# Recognition of a Roadblock/LAMTOR2 protein by an antibody Fv

The target was a Roadblock/LAMTOR2 domain-containing protein from Caballeronia, and the sequence used may represent one domain of it. The site comprised the face of a helix, where charged side chains were interspersed with alanines, together with neighbouring strands and loops. All structures and binding outcomes described here were computational predictions, not assay results.

Target sequence: MTINSEVASEPQESPPESLRTLAAHLERALDAGRNVVLMRRDAESFSVCLGNPENEDDKLKSLGTLTASTVNEILESTRAGANRLSVGDEEYRFFRSFTQIDNVGAVVFAPA

Starting Fv: VH: QVQLKESGPGLVQPSQTLSLTCTVSGFSVTSSTFNWVRQATGRGLEWMGGVRPGRSPVYNSALKSRLTITRDTSKSQVFLKMHSLQSEDTATYYCARATYSDDSYNYSMDAWGQGTTVTVSS VL: DIQMTQSPASLSASLGETVTIECRASEDIEDDLAWYQQKPGKSPQLLIYNADNLETGVPSRFSGSGSGTQYSLKINSLQSEDVASYFCQHLYLHSWTFGGGTKLELK

In silico complex, binder last:
């Protein structure tokens, strides 16, 4: 049994750190003409990569790692498909999807 | 070789509007932004904002309400317009290029103009 | 906004010494940090980008290190031409911020 009507008012505060982290990677992805790709590394972390996984010639480039806690918050705060994320005065539009890369599940954030 | 040169009035009165021009030469850039940074005498550097290719300008939130930064790519110029000047706006104003690194996927301000000094007289 | 705290505000050292300047961000900036040198009366010049990458032409006695929220600039074997103010800057997201600066002087 789940209560899902907890969003009673619009937030007046800055986005949480997890969404600011996503925005930072979206900035890099926009400037590189690529997508943000999250792939589980182990039980506690994910690799953050830039690349276009649908292009076999575009190898993913790792930028580092995120904690599983951060990634889970990102997934809980975004939706599959089209998204809009405001950080400060900037709005990021992106498409969230799921794919597999070498049989490893990957979450893809493609800037619009 | 990239060169940036700031120009402007030097002396302005309180409540007036500041207009500065940065003229860029020696380079055509597809992956760079152009930024304004100011420095009051004996103080630190303050990033004011910048223009990005094909995206909205970005601004320091403390200055946003009175600051506009624009560019004219055909003239290789970047402009700063800031209204409601006060004495604390007295500073040297720098134009700087921020270049995106394909190796690290981030920016750094790798070219700076000489700066232009603006005094807001009381 | 991300706060940048730079320390010390001023520093005196002798020729040949090793000095370290610290920079702390209020949140993880993922190595999106640069260091600048500003000699008296001159414009800033880039020393280090992405926390630890030396800009072309910068002497190897300069090095950067750190990750997350803690970053350092190290100057080995201090030279007289290193007398300057030093600034860190985060370039994380789209709102960029400089640290307060460190003025380095010779004893």
């Amino acid at each position: 049994m789940t209560i899902n009507s907890e969003v009673a008012s619009e937030p007046q505060e800055s986005p949480p750190e997890s969404l600011r982290t996503l925005a930072a990677h979206l900035e890099r992805a926009l400037d590189a003409g690529r997508n943000v790709v999250l792939m589980r590394r182990d039980a506690e972390s994910f690799s953050v990569c830039l690349g276009n996984p649908e292009n076999e010639d575009d190898k993913l480039k790792s930028l580092g790692t995120l904690t599983a806690s951060t990634v889970n918050e990102i997934l809980e705060s975004t939706r599959a498909g089209a998204n809009r994320l405001s950080v400060g005065d900037e709005e990021y539009r992106f498409f969230r999807s799921f794919t597999q890369i070498d049989n490893v599940g990957a979450v893809v954030f493609a800037p619009a | 070789q990239v060169q940036l040169k700031e120009s402007g009035p030097g002396l302005v009165q309180p409540s007036q509007t500041l207009s500065l021009t940065c003229t860029v030469s020696g380079f055509s850039v597809t992956s760079s932004t152009f930024n304004w940074v100011r420095q009051a005498t004996g103080r630190g550097l303050e990033w004011m904002g910048g223009v990005r290719p094909g995206r909205s300008p970005v601004y320091n939130s403390a200055l946003k309400s009175r600051l506009t930064i624009t560019r004219d790519t055909s003239k290789s110029q970047v402009f700063l317009k800031m209204h409601s000047l006060q004495s604390e706006d007295t500073a040297t104003y720098y134009c700087a290029r921020a270049t995106y690194s394909d190796d690290s996927y981030n920016y750094s301000m790798d070219a700076w103009g000489q700066g232009t000094t603006v005094t807001v007289s009381s | 906004d991300i706060q940048m705290t730079q320390s010390p505000a001023s520093l005196s050292a002798s020729l040949g010494e090793t000095v370290t300047i610290e920079c702390r961000a209020s949140e993880d900036i993922e190595d999106d940090l640069a260091w600048y040198q500003q000699k008296p009366g001159k414009s800033p010049q880039l020393l280090i980008y992405n926390a630890d990458n030396l800009e072309t032409g910068v002497p190897s006695r300069f090095s950067g290190s750190g990750s997350g929220t803690q970053y350092s600039l190290k100057i080995n074997s201090l030279q007289s031409e290193d007398v300057a103010s030093y600034f860190c800057q985060h370039l994380y997201l789209h709102s960029w911020t400089f640290g307060g600066g460190t003025k380095l002087e010779l004893k």

Residues are numbered sequentially along each chain, not by an antibody scheme. Binder residues carry the prefix VH or VL, and all others belong to the target.

In the starting model, VH Arg52 and VH Arg55 faced an acidic patch formed by target Glu27, Asp31 and Glu90. The tyrosines of CDR-H3 gathered around the end of the helix, CDR-L3 lay against its middle, and acidic residues of CDR-L1 paired with target Arg20 and Arg28. Each variant was made from the best design so far, the incumbent, and compared with it.

## The CDR-H3 and CDR-L3 loops

For VH D103F combined with VL L93I, the predicted result was a large loss of binding. VH Asp103 had made a backbone hydrogen bond with Lys61, while VL Leu93 had rested against Arg20, Ala23 and Ala24 on the helix. The variant could not be placed reliably, so its contacts were unknown. One substitution traded a charge for a bulky ring and the other reshaped a hydrophobic contact, but this pair alone could not separate their effects. The starting design remained the incumbent.

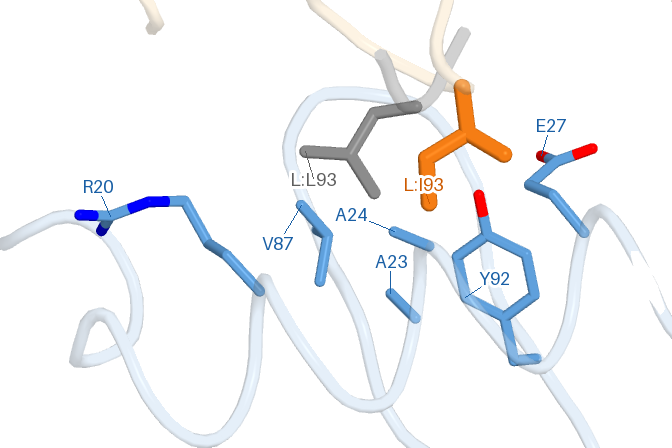
VL L93I is laid onto the earlier design's pose near target Arg20, Ala23 and Ala24, with the old side chain in gray, the new one in orange and target residues in blue. In every panel, a dashed line is a polar contact in that particular model; the discussion ignores those that don't recur across predictions.

The VL H94K variant showed poorer predicted binding and was dropped. VL His94 had lain against Val87 and Glu90 and hydrogen-bonded to target Tyr92. No dependable arrangement emerged for the lysine. A positive charge might seem suited to a place beside Glu90, but a flexible chain probably could not reproduce the fit of the flat imidazole ring.

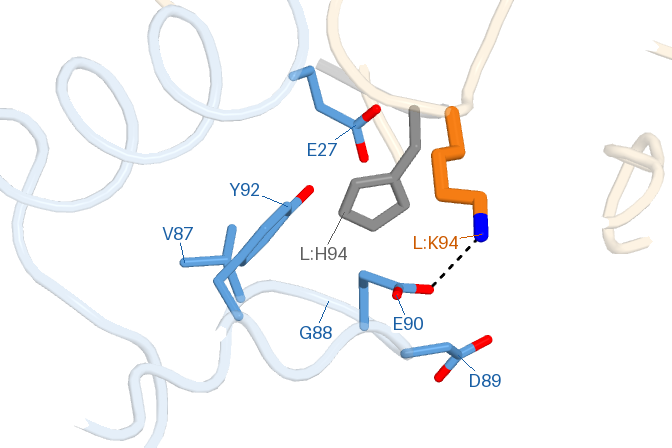
VL H94K is shown with target residues including Val87, Asp89, Glu90 and Tyr92.

The pairing of VH Y105F and VH Y107F was instructive because it greatly impaired predicted binding. VH Tyr105 had nestled among Arg28, Ala32, Leu50, Lys61 and Leu63, and VH Tyr107 had hydrogen-bonded to Asp31. Phenylalanine keeps the ring and removes only the hydroxyl, so loss of the bond to Asp31 was a plausible cause. The variant's pose was uncertain, however, and either substitution could have contributed. Neither was kept.

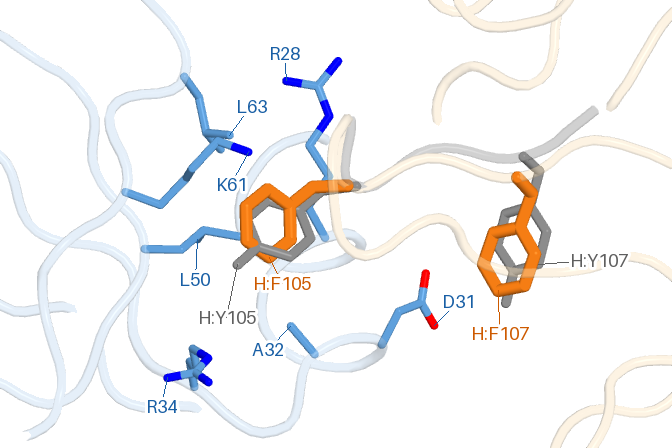
VH Y105F and VH Y107F are shown among target Arg28, Asp31, Ala32, Leu50, Lys61 and Leu63.

With VH D103T and VL Y92Q, the Fv was predicted to bind far less tightly, and the incumbent stood. The substitutions altered the residue bonded to Lys61 and removed an aromatic ring that had covered Ala24. Glutamine would be expected to shield that small hydrophobic surface less well, but without a trustworthy pose the loss could not be assigned to either position.

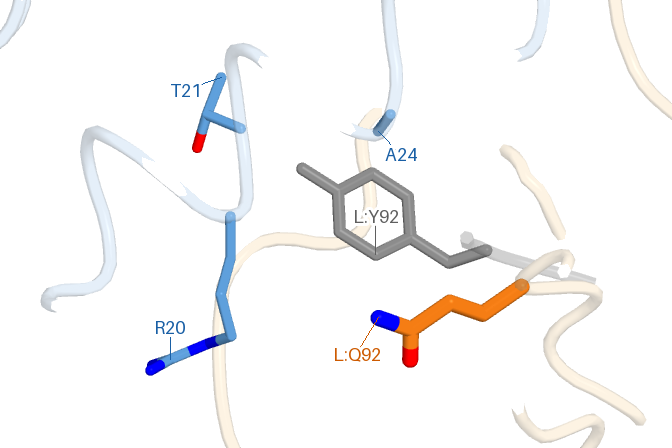
VL Y92Q is superimposed on the earlier design's pose beside target Arg20, Thr21 and Ala24.

When VL L93I alone was set against the incumbent, its computed binding was far inferior, and it was discarded. The leucine's fit against Arg20, Ala23 and Ala24 gave way to an ill-defined complex. Isoleucine has the same size but branches closer to the backbone, which suggested that this shallow surface demanded a particular shape as well as hydrophobicity. Because this substitution sufficed for a large loss, the earlier pairing revealed little about VH D103F.

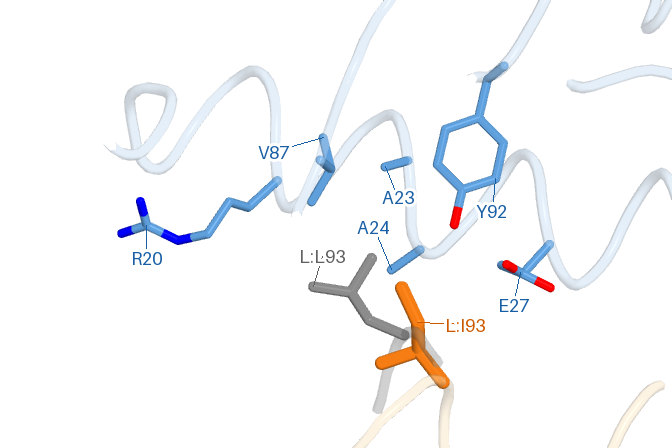
VL L93I is shown facing target Arg20, Ala23, Ala24 and Val87.

## CDR-H2 and the acidic patch

VH R55Y seemed, in the predictions, to hurt binding severely and was not retained. VH Arg55 had formed salt bridges with Glu27, Asp31 and Glu90, linking the acidic groups of the helix and a nearby strand. Where the tyrosine would sit was unresolved, but a neutral phenol cannot form salt bridges, and their removal was the likely cause.

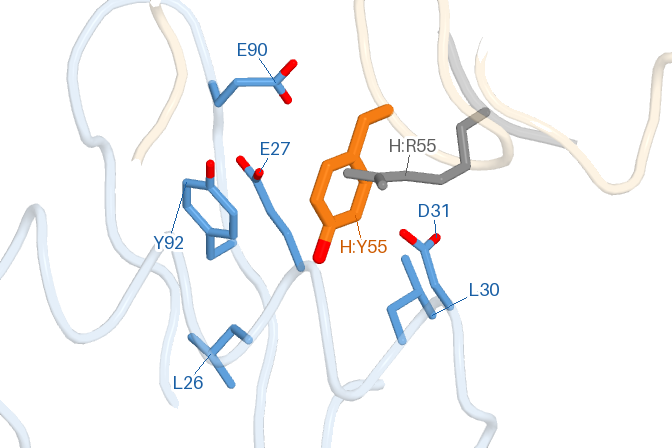
VH R55Y is shown beside target Glu27, Leu30, Asp31 and Glu90.

For VH G54R, the predicted result was a gain in binding. The glycine had made no lasting contact, whereas the arginine hydrogen-bonded to the backbone of Asp31 and leaned on Ala32. These residues lay at the C-terminal end of the helix, where exposed carbonyls generally welcome a positively charged donor, and this may explain the benefit.

Elsewhere, VH Pro53 settled against Asp31 and VH Asp102 paired with Lys61, while VL Asp28 came near the similarly charged Glu17. VH Arg55 lost its bridge to Glu90, and VH Tyr100 gave up its hydrogen bond to the Arg28 backbone and its packing on Asp31. The variant became the incumbent.

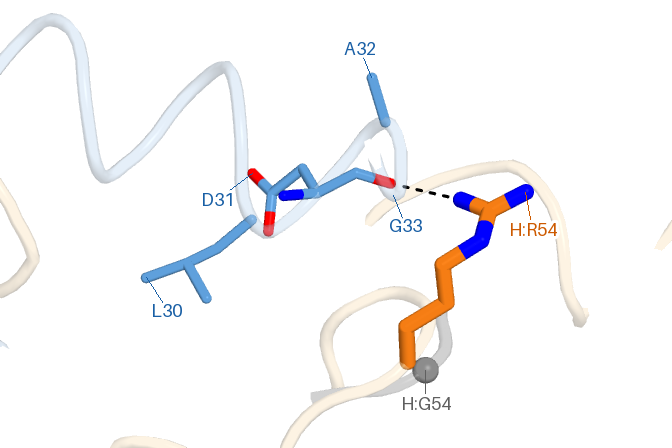
VH G54R is shown near target Leu30, Asp31, Ala32 and Gly33, with the old binder laid onto the new pose.

## Along the target helix

The variant carrying VL D28N and VL Y92T showed much poorer predicted binding and was set aside. In CDR-L1, asparagine removed the negative charge near Glu17. In CDR-L3, threonine replaced a tyrosine that by now only grazed Arg20, Thr21 and Ala24. Neither new residue held a contact, and the Fv shifted on the target, with VH Arg54 leaving Asp31 and Ala32 for Leu30. Both variants that replaced VL Tyr92 fared badly, hinting that its ring helped to seat the loop, although it was never changed alone.

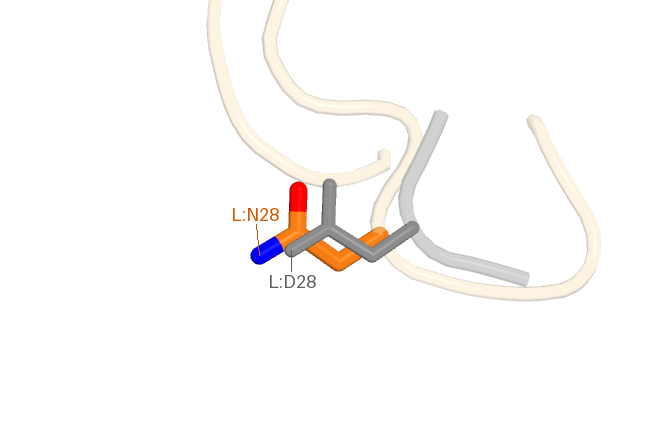
VL D28N is shown with the old binder laid onto the new pose and no target residue near enough to be drawn.

VH Y107N merited attention because it sharply reduced predicted binding. In CDR-H3, VH Tyr107 had hydrogen-bonded to Asp31, which the shorter asparagine scarcely reached. VH Pro53, VH Arg54 and VH Tyr100 also lost packing against the helix, although VH Tyr105 gained contact with Leu50. Together with the earlier phenylalanine variant, this suggested that the position needed a hydrogen-bond donor held at the reach of an aromatic ring. The tyrosine stayed.

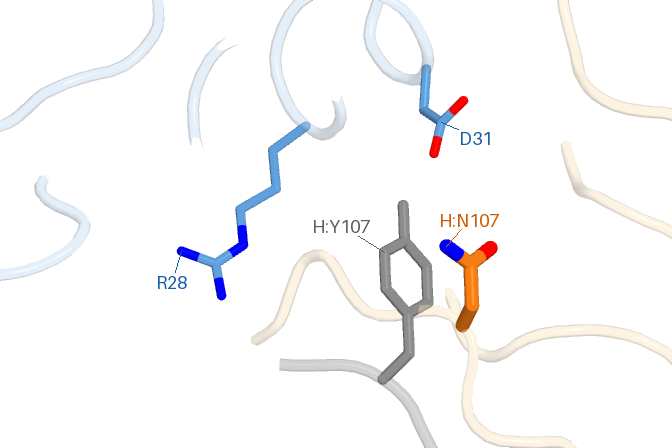
VH Y107N is shown next to target Arg28 and Asp31.

With VH R55G and VH Y100V, the Fv was expected to bind much less tightly, and neither substitution went forward. VH Arg55 had bridged Glu27 and Asp31 while touching Leu30, and VH Tyr100 had lain against Arg28 and Leu63. The variant had no well-defined pose. Its decline was consistent with a need for the arginine, as VH R55Y had suggested, but loss of the aromatic surface could also have mattered.

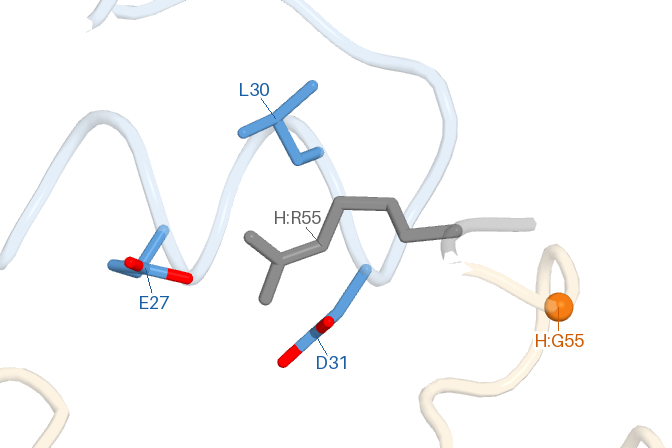
VH R55G is shown opposite target Glu27, Leu30 and Asp31.

The VL L91Y variant was compared with the incumbent, and its modelled binding proved superior. The leucine in CDR-L3 had made no persistent contact, and the tyrosine only brushed Arg28. Larger changes appeared in CDR-H3, where VH Tyr100 gained hydrogen bonds to the backbones of Arg28 and Ala32 and packed against Asp31, while VH Asp102 lost its bridge to Lys61. The new ring may therefore have acted indirectly, by supporting the neighbouring loop. VL L91Y joined VH G54R in the incumbent.

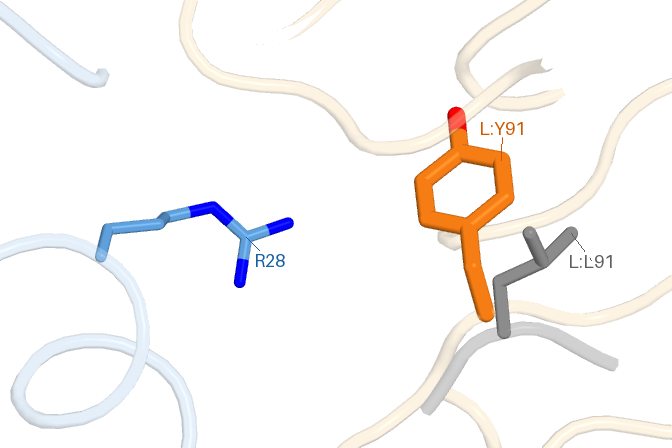
VL L91Y is shown beside target Arg28.

Taken together, VH T33R and VH Y100F seemed to help predicted binding. In CDR-H1, a threonine that had hardly reached Asp31 became an arginine forming salt bridges with Glu27 and Asp31. VH Phe100 lacked the tyrosine's hydrogen bonds to the target backbone but packed against Arg28, Asp31 and Ala32.

VH Arg55 regained Glu90, the framework residue VH Lys64 paired with Asp89, and VL Leu93 recovered its contact with Arg20. Against this, VH Arg54 lost packing on Gly33, VH Tyr107 lost packing on Asp31, and VL His94 lost its hydrogen bond to target Tyr92. Fuller charge pairing with the acidic patch was a reasonable explanation, though neither substitution was tested alone. Both were carried into the new incumbent.

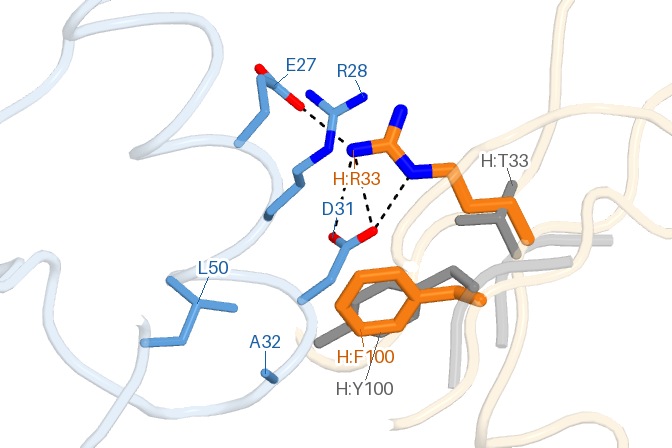
VH T33R and VH Y100F are shown with target Glu27, Arg28, Asp31, Ala32 and Leu50.

## In and around CDR-H3

For VH N106H with VL E55H, the prediction was essentially no change in binding. The VH histidine made glancing contact with Arg28, where the asparagine had held none. VL position 55, in CDR-L2, did not engage the target with either side chain. Both positions appeared peripheral, and the incumbent was retained.

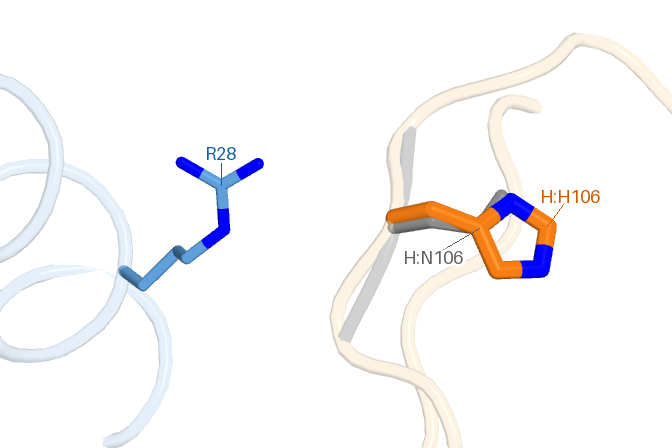
VH N106H is shown near target Arg28.

The VH S104D variant showed virtually unchanged predicted binding. Neither serine nor aspartate maintained contact with the target. The adjacent VH Asp103 recovered a backbone hydrogen bond with Lys61, but this brought no evident advantage, and the substitution was not adopted.

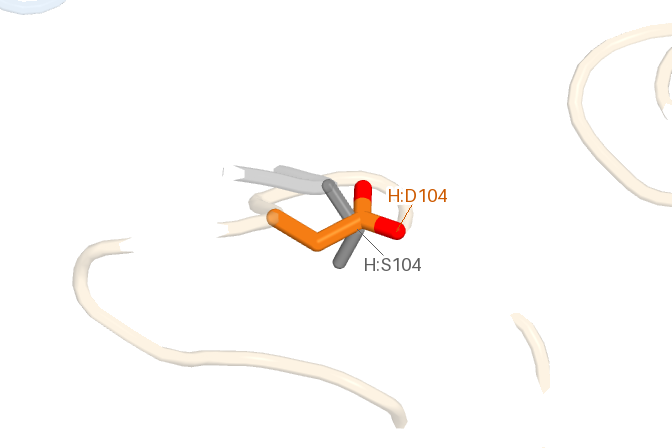
VH S104D is shown with no target residue close enough to be drawn.

VH T99D was informative because it left computed binding about where it was. Although it adjoined VH Phe100, this position had no stable contact before or after the change. The added carboxylate presumably lay too far from the target's charges to matter, and the threonine was kept.

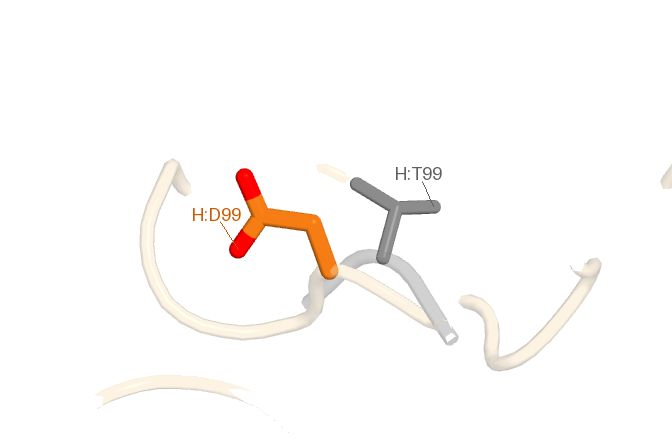
VH T99D is shown without target residues, none being near enough to draw.

With VH N106H alone, the Fv was predicted to bind about as tightly as before. The histidine again only skimmed Arg28, a contact apparently too light to distinguish it from the unengaged asparagine. This agreed with the paired variant, and the incumbent stood.

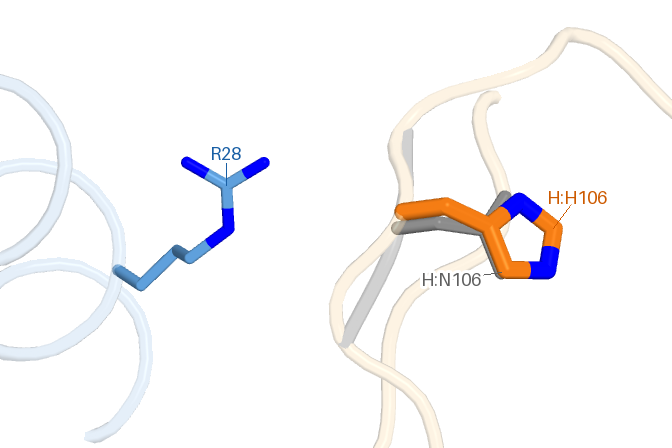
The single substitution VH N106H is shown alongside target Arg28.

## The interface as a whole

The best design carried VH T33R, VH G54R, VH Y100F and VL L91Y. Its predicted binding was far better than that of the starting Fv, and its interface was modelled with confidence.

Final Fv: VH: QVQLKESGPGLVQPSQTLSLTCTVSGFSVTSSRFNWVRQATGRGLEWMGGVRPRRSPVYNSALKSRLTITRDTSKSQVFLKMHSLQSEDTATYYCARATFSDDSYNYSMDAWGQGTTVTVSS VL: DIQMTQSPASLSASLGETVTIECRASEDIEDDLAWYQQKPGKSPQLLIYNADNLETGVPSRFSGSGSGTQYSLKINSLQSEDVASYFCQHYYLHSWTFGGGTKLELK

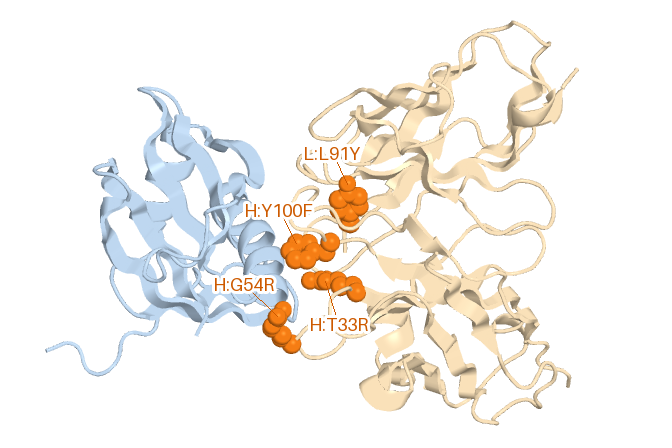
The final complex is shown with the target in pale blue, the Fv in pale orange and the side chains that differ from the start as orange spheres.

The predictions favored arginines around the target's acidic patch. Those at VH positions 33, 52 and 55 between them engaged Glu27, Asp31 and Glu90, while VH Arg54 bonded to the backbone at the end of the helix. Beside this cluster, they favored aromatic residues in CDR-H3: phenylalanine at VH 100 (in company with VH Arg33), VH Tyr105 against Leu50, Lys61 and Leu63, and VH Tyr107 reaching Asp31.

In CDR-L3, the preferred arrangement was leucine at VL 93 over Ala23 and Ala24, histidine at VL 94 against Val87 and Glu90, and tyrosines at VL 91 and, less certainly, VL 92. VL Glu27 and VL Asp32 complemented target Arg20 and Arg28, although they, like VH Arg52, were never varied.

The predictions argued against removing the charge at VH 55, shortening VH Tyr107, placing the β-branched isoleucine at VL 93 or exchanging VL His94 for lysine. They were indifferent to the substitutions tried at VH 99, 104 and 106 and at VL 55. Overall, they favored a binder that brought positive charge to the acidic end of the helix while preserving the shapes of the side chains fitted along it.